The target is a phage head closure protein from Faecalibacillus, possibly a single domain of it.

Target sequence: MSSSIYDSSKLKRRIKIYRYLGQSDGAGGQLDDWPSKEGYEYVFSRWANVVPISGKYLYEARMAKEEITHDVIVRFNKKLFSLTSKKLHIDYDGRRFDVDYVIDVDDCHKFLKMRCIENHGKRRN

Starting nanobody, numbered sequentially along the chain: QVQLQESGGGLVQPGGSLRLSCAASGTIISLTQMGWYRQAPGKERELVASIDSDGDIEYAESVEGRFTISRDNVKNTLYLQMNSLKPEDTAMYYCRDEPKDSWGQGTQVTVSS

Predicted complex (target, then binder):
């Protein structure tokens, strides 16, 4: 099981990771000019496996009222793991993912799983 | 304006080695994330190796153990040492400033018997 999704050969997508440096964006996290503007600091780019939550796991998330839409899996990185997870945001091919929390898979320092909510964003007036 | 110029490509036999260079201007490579990408005919461009401002390195699984990314911060130059080359490594190789999405023009590497 761990070799099917926690495998470096599956890390084939390029993502950009940003951290938000502000306290509030004034609109509950809505962004008009993501990611180039106002309070976001580029951290780095990494290879990732971007996995939609589906099937049994989607049903379980809805029953628990979780809003997680994707798991984004990367190699373990100490800088990334040390950052405040709720301030982390991901650009994947123009799509924005907001990180809810991060798991060190099996506590093995091999892979991090970032549990994310895809943010489709709305223009702010 | 970021300008990236790759060099060091060529024709080499399987098992051989090449060292690619990427001279950069308009960016300080020690303060950004730099990457080497490659594109074989009929395939999508893919990451080969990257190095971030803290010196953390990623390699494609297909090249790990054979290729080494490095940089010379005085010369503002990124390198890719390619050892144990295989025909599958044949591609146009590109240098990239990752956050600025800036690319060089590429250098051809051909590995053929």
């Amino acid at each position: 099981m761990s070799s099917s999704i926690y495998d470096s050969s599956k890390l084939k997508r390029r993502i950009k990771i940003y951290r938000y440096l502000g306290q509030s964006d004034g609109a509950g996290g809505q962004l008009d000019d993501w990611p180039s503007k106002e309070g976001y600091e580029y951290v780095f780019s990494r290879w990732a496996n971007v996995v939609p939550i589906s099937g049994k796991y989607l049903y379980e998330a809805r029953m628990a009222k979780e809003e997680i839409t994707h798991d984004v899996i990367v190699r373990f990185n100490k800088k990334l793991f040390s950052l405040t997870s709720k301030k982390l945001h991901i650009d994947y091919d123009g799509r924005r993912f907001d990180v809810d929390y991060v798991i060190d898979v099996d506590d093995c320092h091999k892979f991090l799983k970032m549990r994310c909510i895809e943010n489709h964003g709305k223009r702010r007036n | 304006q970021v300008q990236l110029q790759e060099s060091g490509g060529g024709l080499v036999q399987p098992g051989g080695s090449l060292r690619l260079s990427c001279a950069a201007s308009g960016t300080i490579i020690s303060l950004t994330q730099m990457g080497w990408y490659r594109q074989a005919p009929g395939k999508e461009r893919e990451l080969v190796a990257s190095i971030d401002s803290d010196g953390d390195i990623e390699y494609a699984e297909s090249v790990e153990g054979r290729f080494t990314i490095s940089r010379d911060n005085v010369k503002n130059t990124l390198y890719l040492q390619m050892n144990s080359l295989k025909p599958e490594d044949t591609a146009m190789y590109y240098c990239r400033d990752e956050p600025k999405d800036s690319w060089g023009q590429g250098t051809q590497v051909t590995v053929s018997s």

All structures and binding outcomes here are computed predictions, untested by experiment.

## Variant 1

Our model suggests that Gln33→His/Asp56→Gln in the binder greatly hinders recognition of the target. In the starting design, which remains the reference, Gln33 in CDR1 hydrogen-bonds to target Tyr42 and the Ser45 backbone. Asp56 in CDR2 makes a salt bridge to target Arg46 and a hydrogen bond to Asn77. The variant cannot be placed reliably, perhaps because histidine changes the bonding geometry and glutamine removes a charge.

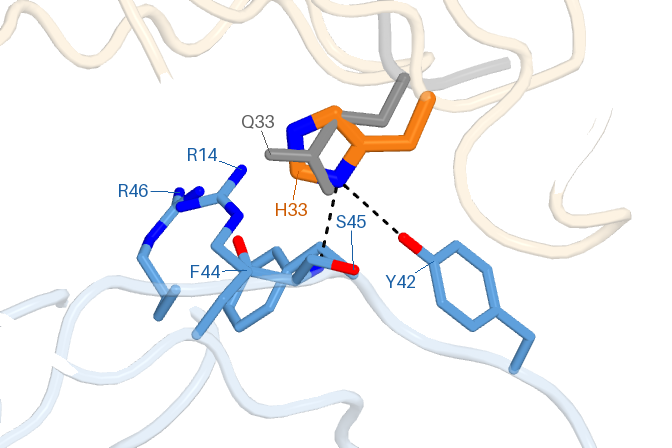
Gln33→His, with the old side chain gray, the new one orange, and target Arg14, Tyr42 and Ser45 among the blue residues. Throughout, dashed lines are the polar contacts of just the one model drawn; the discussion ignores those that don't recur across predictions.

## Variant 2

Predicted binding after Asp56→Glu/Glu58→Ile is far worse than that of the reference. Binder Glu58 in CDR2 pairs with target Arg14 and Arg46 and hydrogen-bonds to the Trp47 backbone. Isoleucine can do neither, and no dependable pose emerges even though position 56 stays acidic.

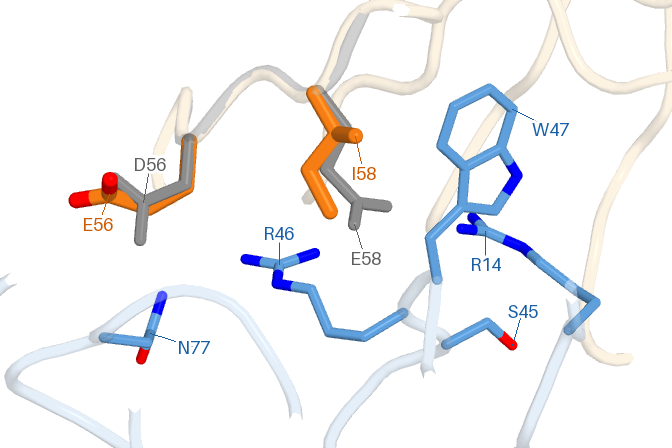
Asp56→Glu/Glu58→Ile laid onto the reference pose, near target Arg14, Arg46 and Asn77.

## Variant 3

With Asp56→Glu/Pro99→Gly, modelled binding stays about where it was. Binder Glu56 keeps the bonds to target Arg46 and Asn77, while Gly99 in CDR3 only grazes target Tyr42, where proline rested. Elsewhere, binder Glu61 trades target Ser9 for a salt bridge to Lys12, and binder Asp54 and Glu58 lose their bridges to target Lys79 and Arg46, respectively. Neither mutation is kept.

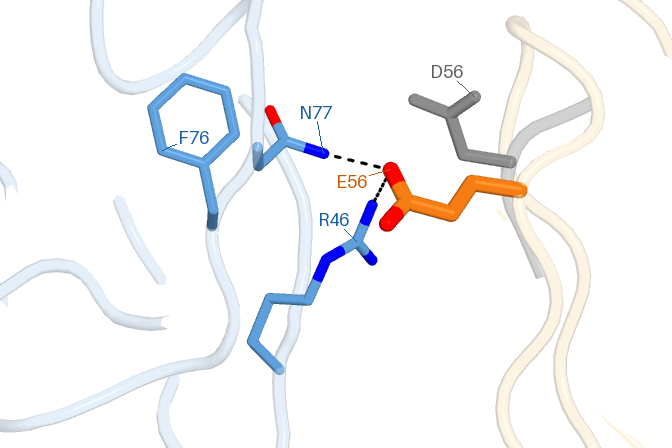
Asp56→Glu beside target Arg46, Phe76 and Asn77.

## Variant 4

Our model suggests that Glu58→Gln/Pro99→Ile hinders recognition. Glutamine keeps the shape of binder Glu58 but lacks the charge that suits target Arg14 and Arg46, and isoleucine adds bulk beside target Tyr42. The pose is uncertain, so either could be responsible.

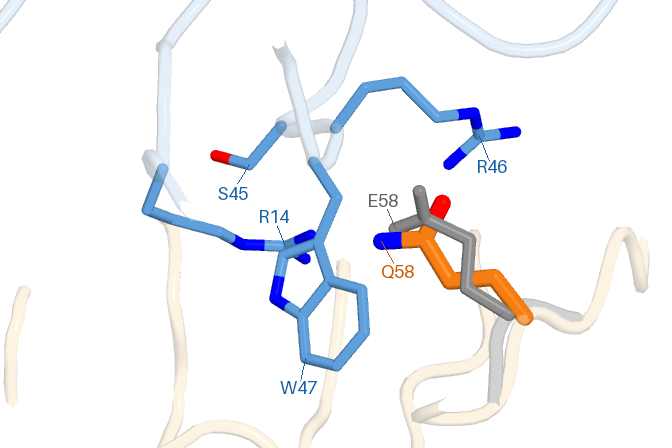
Glu58→Gln laid onto the reference pose, near target Arg14, Arg46 and Trp47.

## Variant 5

Computed binding after Glu58→Tyr/Pro99→Leu is far worse than that of the reference. A large neutral ring replaces the acid that pairs with target Arg14 and Arg46, and leucine may fit target Tyr42 differently from proline. No trustworthy placement is available to check this.

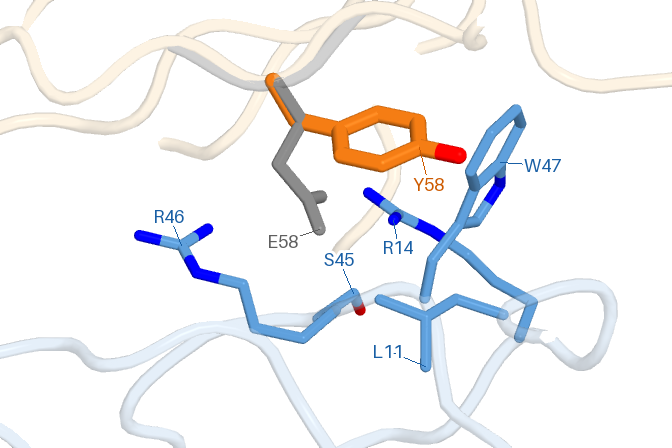
Glu58→Tyr overlaid on the reference pose, near target Leu11, Arg14 and Arg46.

## Variant 6

For Gln33→Arg/Asp54→Gln, predicted binding gets worse. Arginine replaces the amide bonded to target Tyr42 and Ser45, and neutralizing binder Asp54 in CDR2 rules out its salt bridge to target Lys79. The complex is poorly defined, plausibly because both mutations make the binder more positive against a basic surface.

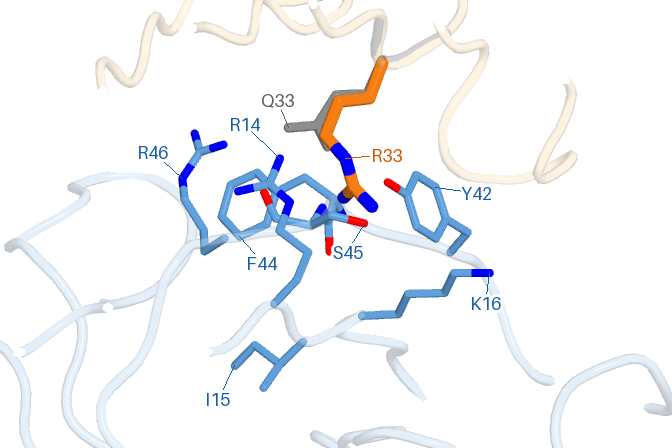
Gln33→Arg overlaid on the reference pose, near target Arg14, Lys16 and Tyr42.

## Variant 7

Our model suggests that Glu98→Trp/Pro99→Trp severely hinders recognition. In the reference CDR3, Glu98 pairs with target Arg14 and Pro99 lies against target Tyr42. Adjacent tryptophans remove the acid and may crowd the loop, and the binder finds no clear position.

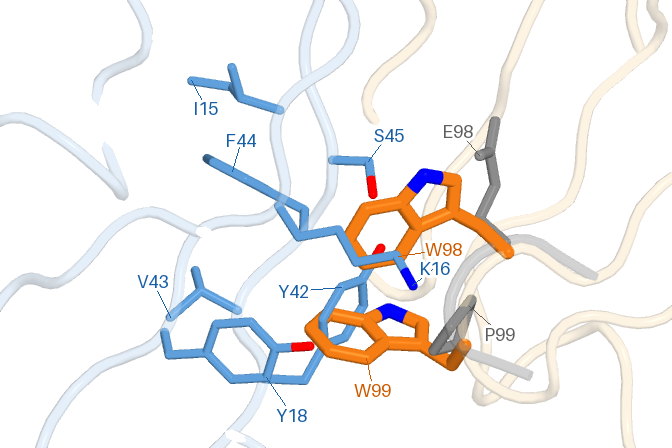
Glu98→Trp/Pro99→Trp laid onto the reference pose, near target Lys16, Tyr18 and Tyr42.

## Variant 8

Expected binding after Asp54→Glu/Glu58→Arg is far worse than that of the reference. Binder position 54 keeps its charge, but position 58 turns positive where it faced target Arg14 and Arg46. Repulsion is a likely cause, although the new contacts cannot be assigned.

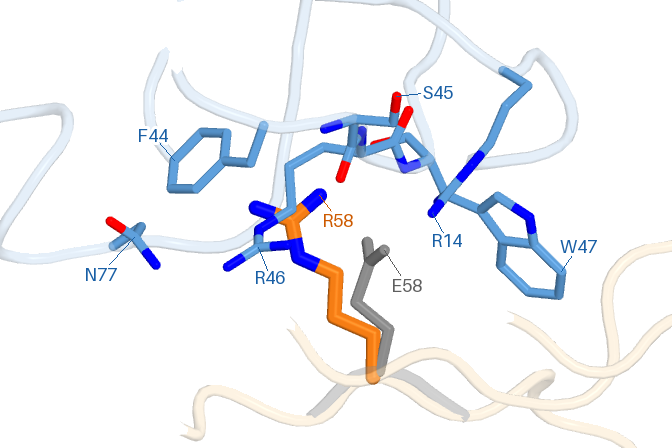
Glu58→Arg laid onto the reference pose, near target Arg14, Arg46 and Trp47.

## Variant 9

With Ser53→Gly/Pro99→Ala, predicted binding gets far better, and this variant becomes the reference. Binder Ala99 rests on target Tyr42 as proline did, and position 53 in CDR2 has no lasting target contact before or after.

The gains appear elsewhere: binder Asp56 and Glu58 both form salt bridges to target Arg75, and Glu58 also lies against it. Meanwhile, binder Asp54 and Glu58 lose their bridges to target Lys79 and Arg46, and binder Glu61 leaves target Ser9. Glycine may let CDR2 settle toward Arg75, but its effect cannot be separated from that of alanine.

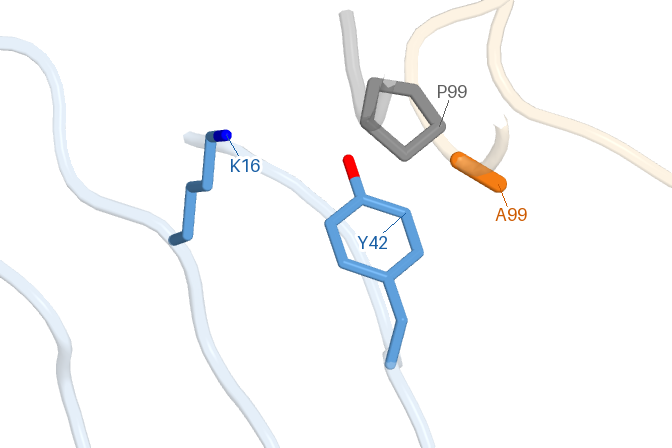
Pro99→Ala beside target Lys16 and Tyr42.

## Variant 10

Our model suggests that Ile57→Pro/Glu58→Asn strongly hinders recognition. In the reference, binder Ile57 only brushes target Arg75, whereas Glu58 bridges target Arg14 and Arg75 and nestles against Arg46 and Trp47. Asparagine is shorter and neutral, and proline may distort the CDR2 backbone. The variant's placement is unreliable.

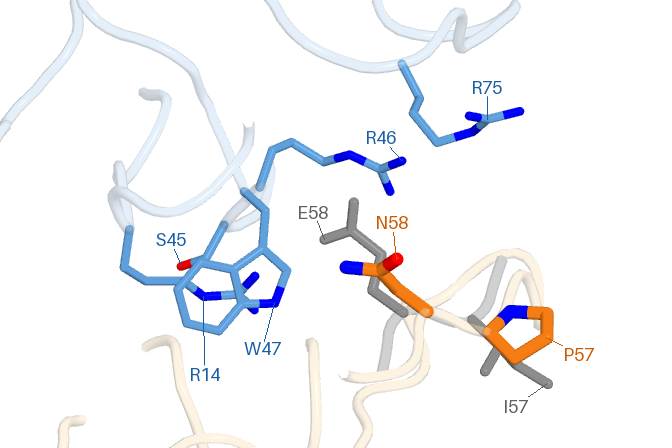
Ile57→Pro/Glu58→Asn near target Arg14, Trp47 and Arg75.

## Variant 11

Modelled binding after Gln33→Ile/Ser50→Gln is far worse than that of the reference. Binder Gln33 sits against target Phe44 and Ser45, and isoleucine cannot reproduce its side-chain hydrogen bonds. Binder Ser50 in CDR2 hydrogen-bonds to target Arg14, where glutamine may be too long. No convincing pose results.

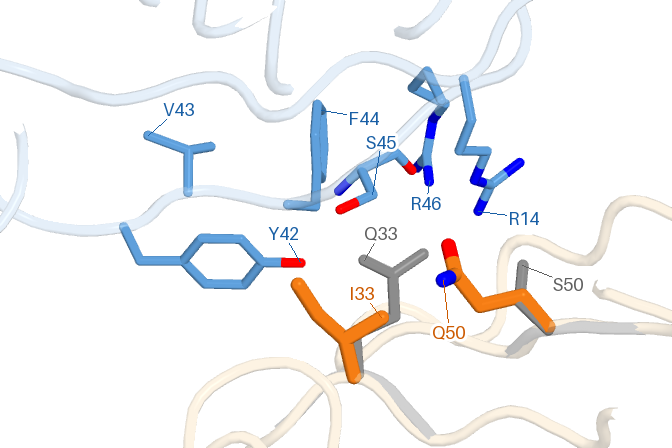
Gln33→Ile/Ser50→Gln overlaid on the reference pose, near target Arg14, Tyr42 and Phe44.

## Variant 12

For Ser50→Pro/Glu98→Gln, computed binding gets far worse. Proline removes the hydroxyl that bonds to target Arg14 and may strain the binder's backbone. Binder Glu98 only skims target Tyr42 in this reference, though its charge may still matter. With the complex unresolved, the cause stays open.

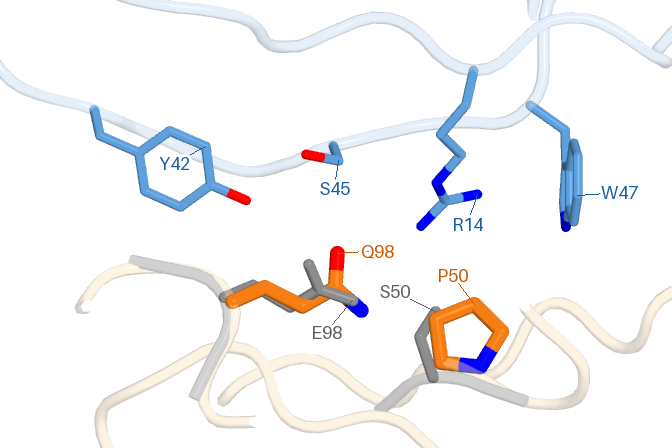
Ser50→Pro/Glu98→Gln near target Arg14, Tyr42 and Trp47.

## Variant 13

Our model suggests that Gln33→Glu/Ala99→Pro greatly hinders recognition. Glutamate lacks the amide donor that binder Gln33 may offer to the target Ser45 backbone. Restoring proline beside target Tyr42 also undoes one mutation of variant 9. Either could explain why the pose becomes doubtful.

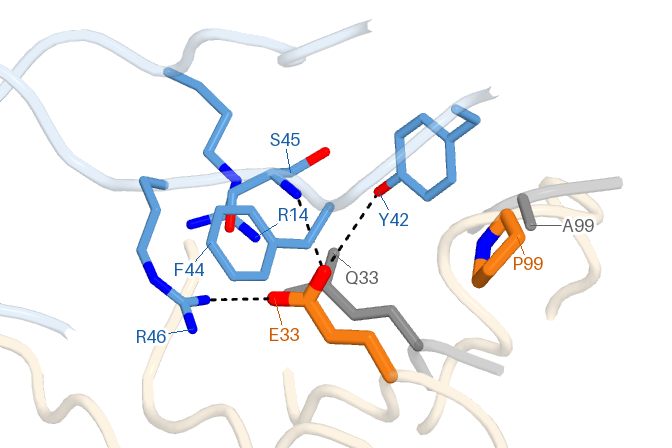
Gln33→Glu/Ala99→Pro near target Tyr42, Phe44 and Ser45.

## Variant 14

Predicted binding after Gln33→Trp/Asp52→Tyr is far worse than that of the reference. Bulky rings replace both the amide bonded to target Tyr42 and Ser45 and a CDR2 acid paired with target Arg46. Crowding and lost polar bonds probably contribute, though the variant cannot be positioned with certainty.

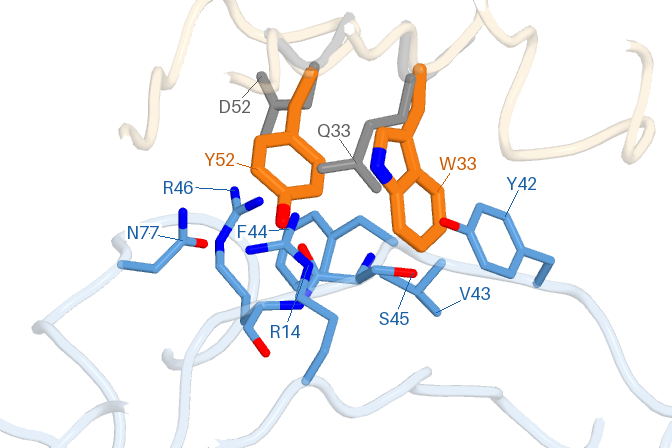
Gln33→Trp/Asp52→Tyr laid onto the reference pose, near target Tyr42, Ser45 and Arg46.

## Variant 15

With Tyr59→Phe/Asp101→Glu, modelled binding gets better, and both mutations join the reference. In CDR3, Asp101 has no persistent target contact, whereas Glu101 forms a salt bridge to target Lys16, presumably through its extra reach. Binder position 59 in CDR2 bonds to target Trp47 through its own backbone, so that bond survives loss of the hydroxyl. The new bridge is a plausible explanation, but neither mutation is tested alone.

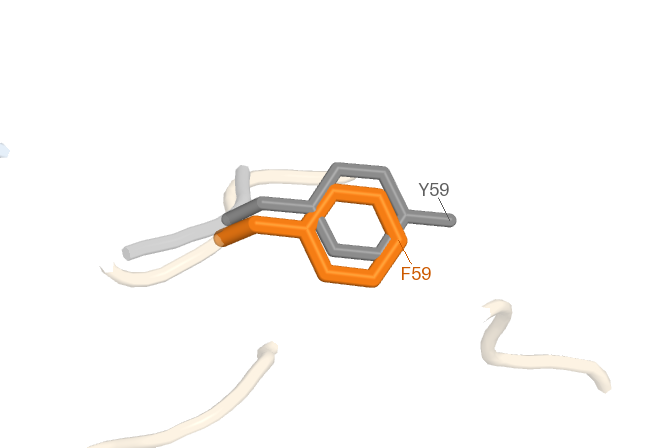
Tyr59→Phe, with no target residue close enough to be drawn.

## Variant 16

Our model suggests that Asp52→Lys/Asp56→Glu severely hinders recognition. Both binder aspartates pair with target Arg46, and Asp56 also reaches target Arg75 and Asn77. The new contacts are unclear, but lysine would probably repel Arg46. Glu56 is tolerated in variant 3, although that design lacks the Arg75 bridge.

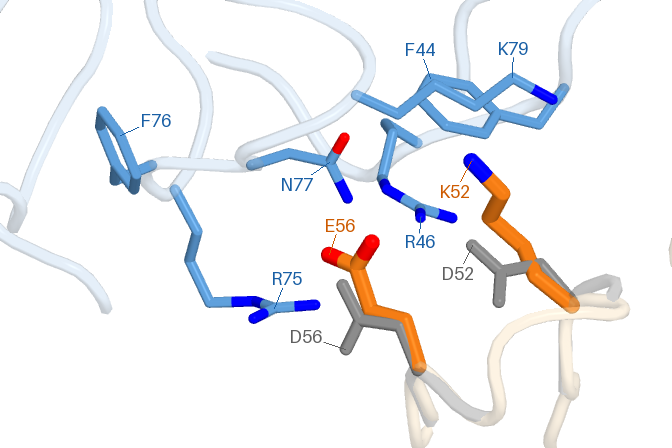
Asp52→Lys/Asp56→Glu overlaid on the reference pose, near target Arg46, Arg75 and Asn77.

## Variant 17

Expected binding after Gln33→Glu/Glu101→Leu is far worse than that of the reference. Binder position 33 again loses its amide beside target Tyr42 and Ser45, and leucine cannot form the salt bridge to target Lys16. No well-defined complex emerges to distinguish these losses.

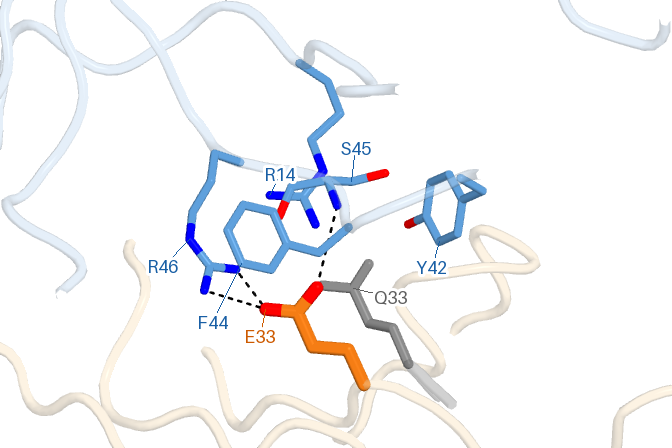
Gln33→Glu near target Tyr42, Phe44 and Ser45.

## Final design

The best design overall is variant 15, which carries Ser53→Gly/Tyr59→Phe/Pro99→Ala/Asp101→Glu. It is predicted to bind far better than the start, with a confidently modelled interface.

Final sequence: QVQLQESGGGLVQPGGSLRLSCAASGTIISLTQMGWYRQAPGKERELVASIDGDGDIEFAESVEGRFTISRDNVKNTLYLQMNSLKPEDTAMYYCRDEAKESWGQGTQVTVSS

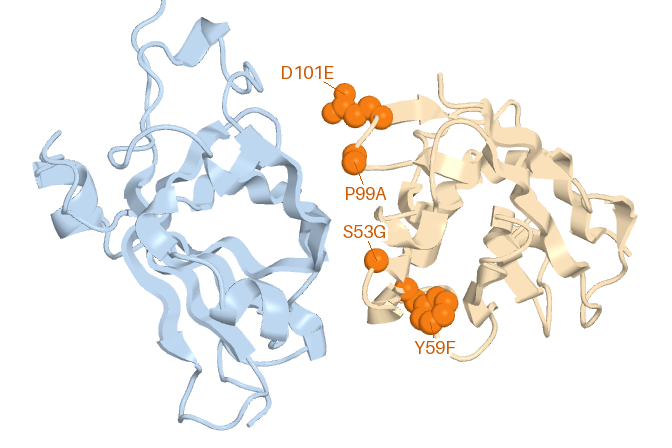
The final complex, with the target pale blue, the binder pale orange and side chains that differ from the start as orange spheres.

## What the target wants

The predictions favor an acidic CDR2 facing the target's strand arginines. Binder Asp52 pairs with target Arg46, binder Asp56 with Arg46 and Arg75, and binder Glu58 with Arg14 and Arg75. Binder Glu61 and Glu101 extend this pairing to target Lys12 and Lys16. The bridge from binder Asp54 to target Lys79 appears dispensable.

Among the binder's neutral side chains, the predictions favor the Gln33 amide at target Tyr42 and Ser45, and the small Ser50 hydroxyl at target Arg14. Framework Leu47, never varied, lies against target Arg14 and Trp47, while binder Glu98 and Ala99 cover target Tyr42. In the binder, small residues at 53 and 99 are favored together, as are Phe59 and Glu101.

The predictions disfavor variants that neutralize or reverse the charge at binder position 52 or 58, replace Gln33 or Ser50, or put large hydrophobic residues at 98 and 99. Every variant carries two mutations, so these preferences are inferences, best supported at Gln33 and Glu58, where every replacement tried comes with poorer predicted binding.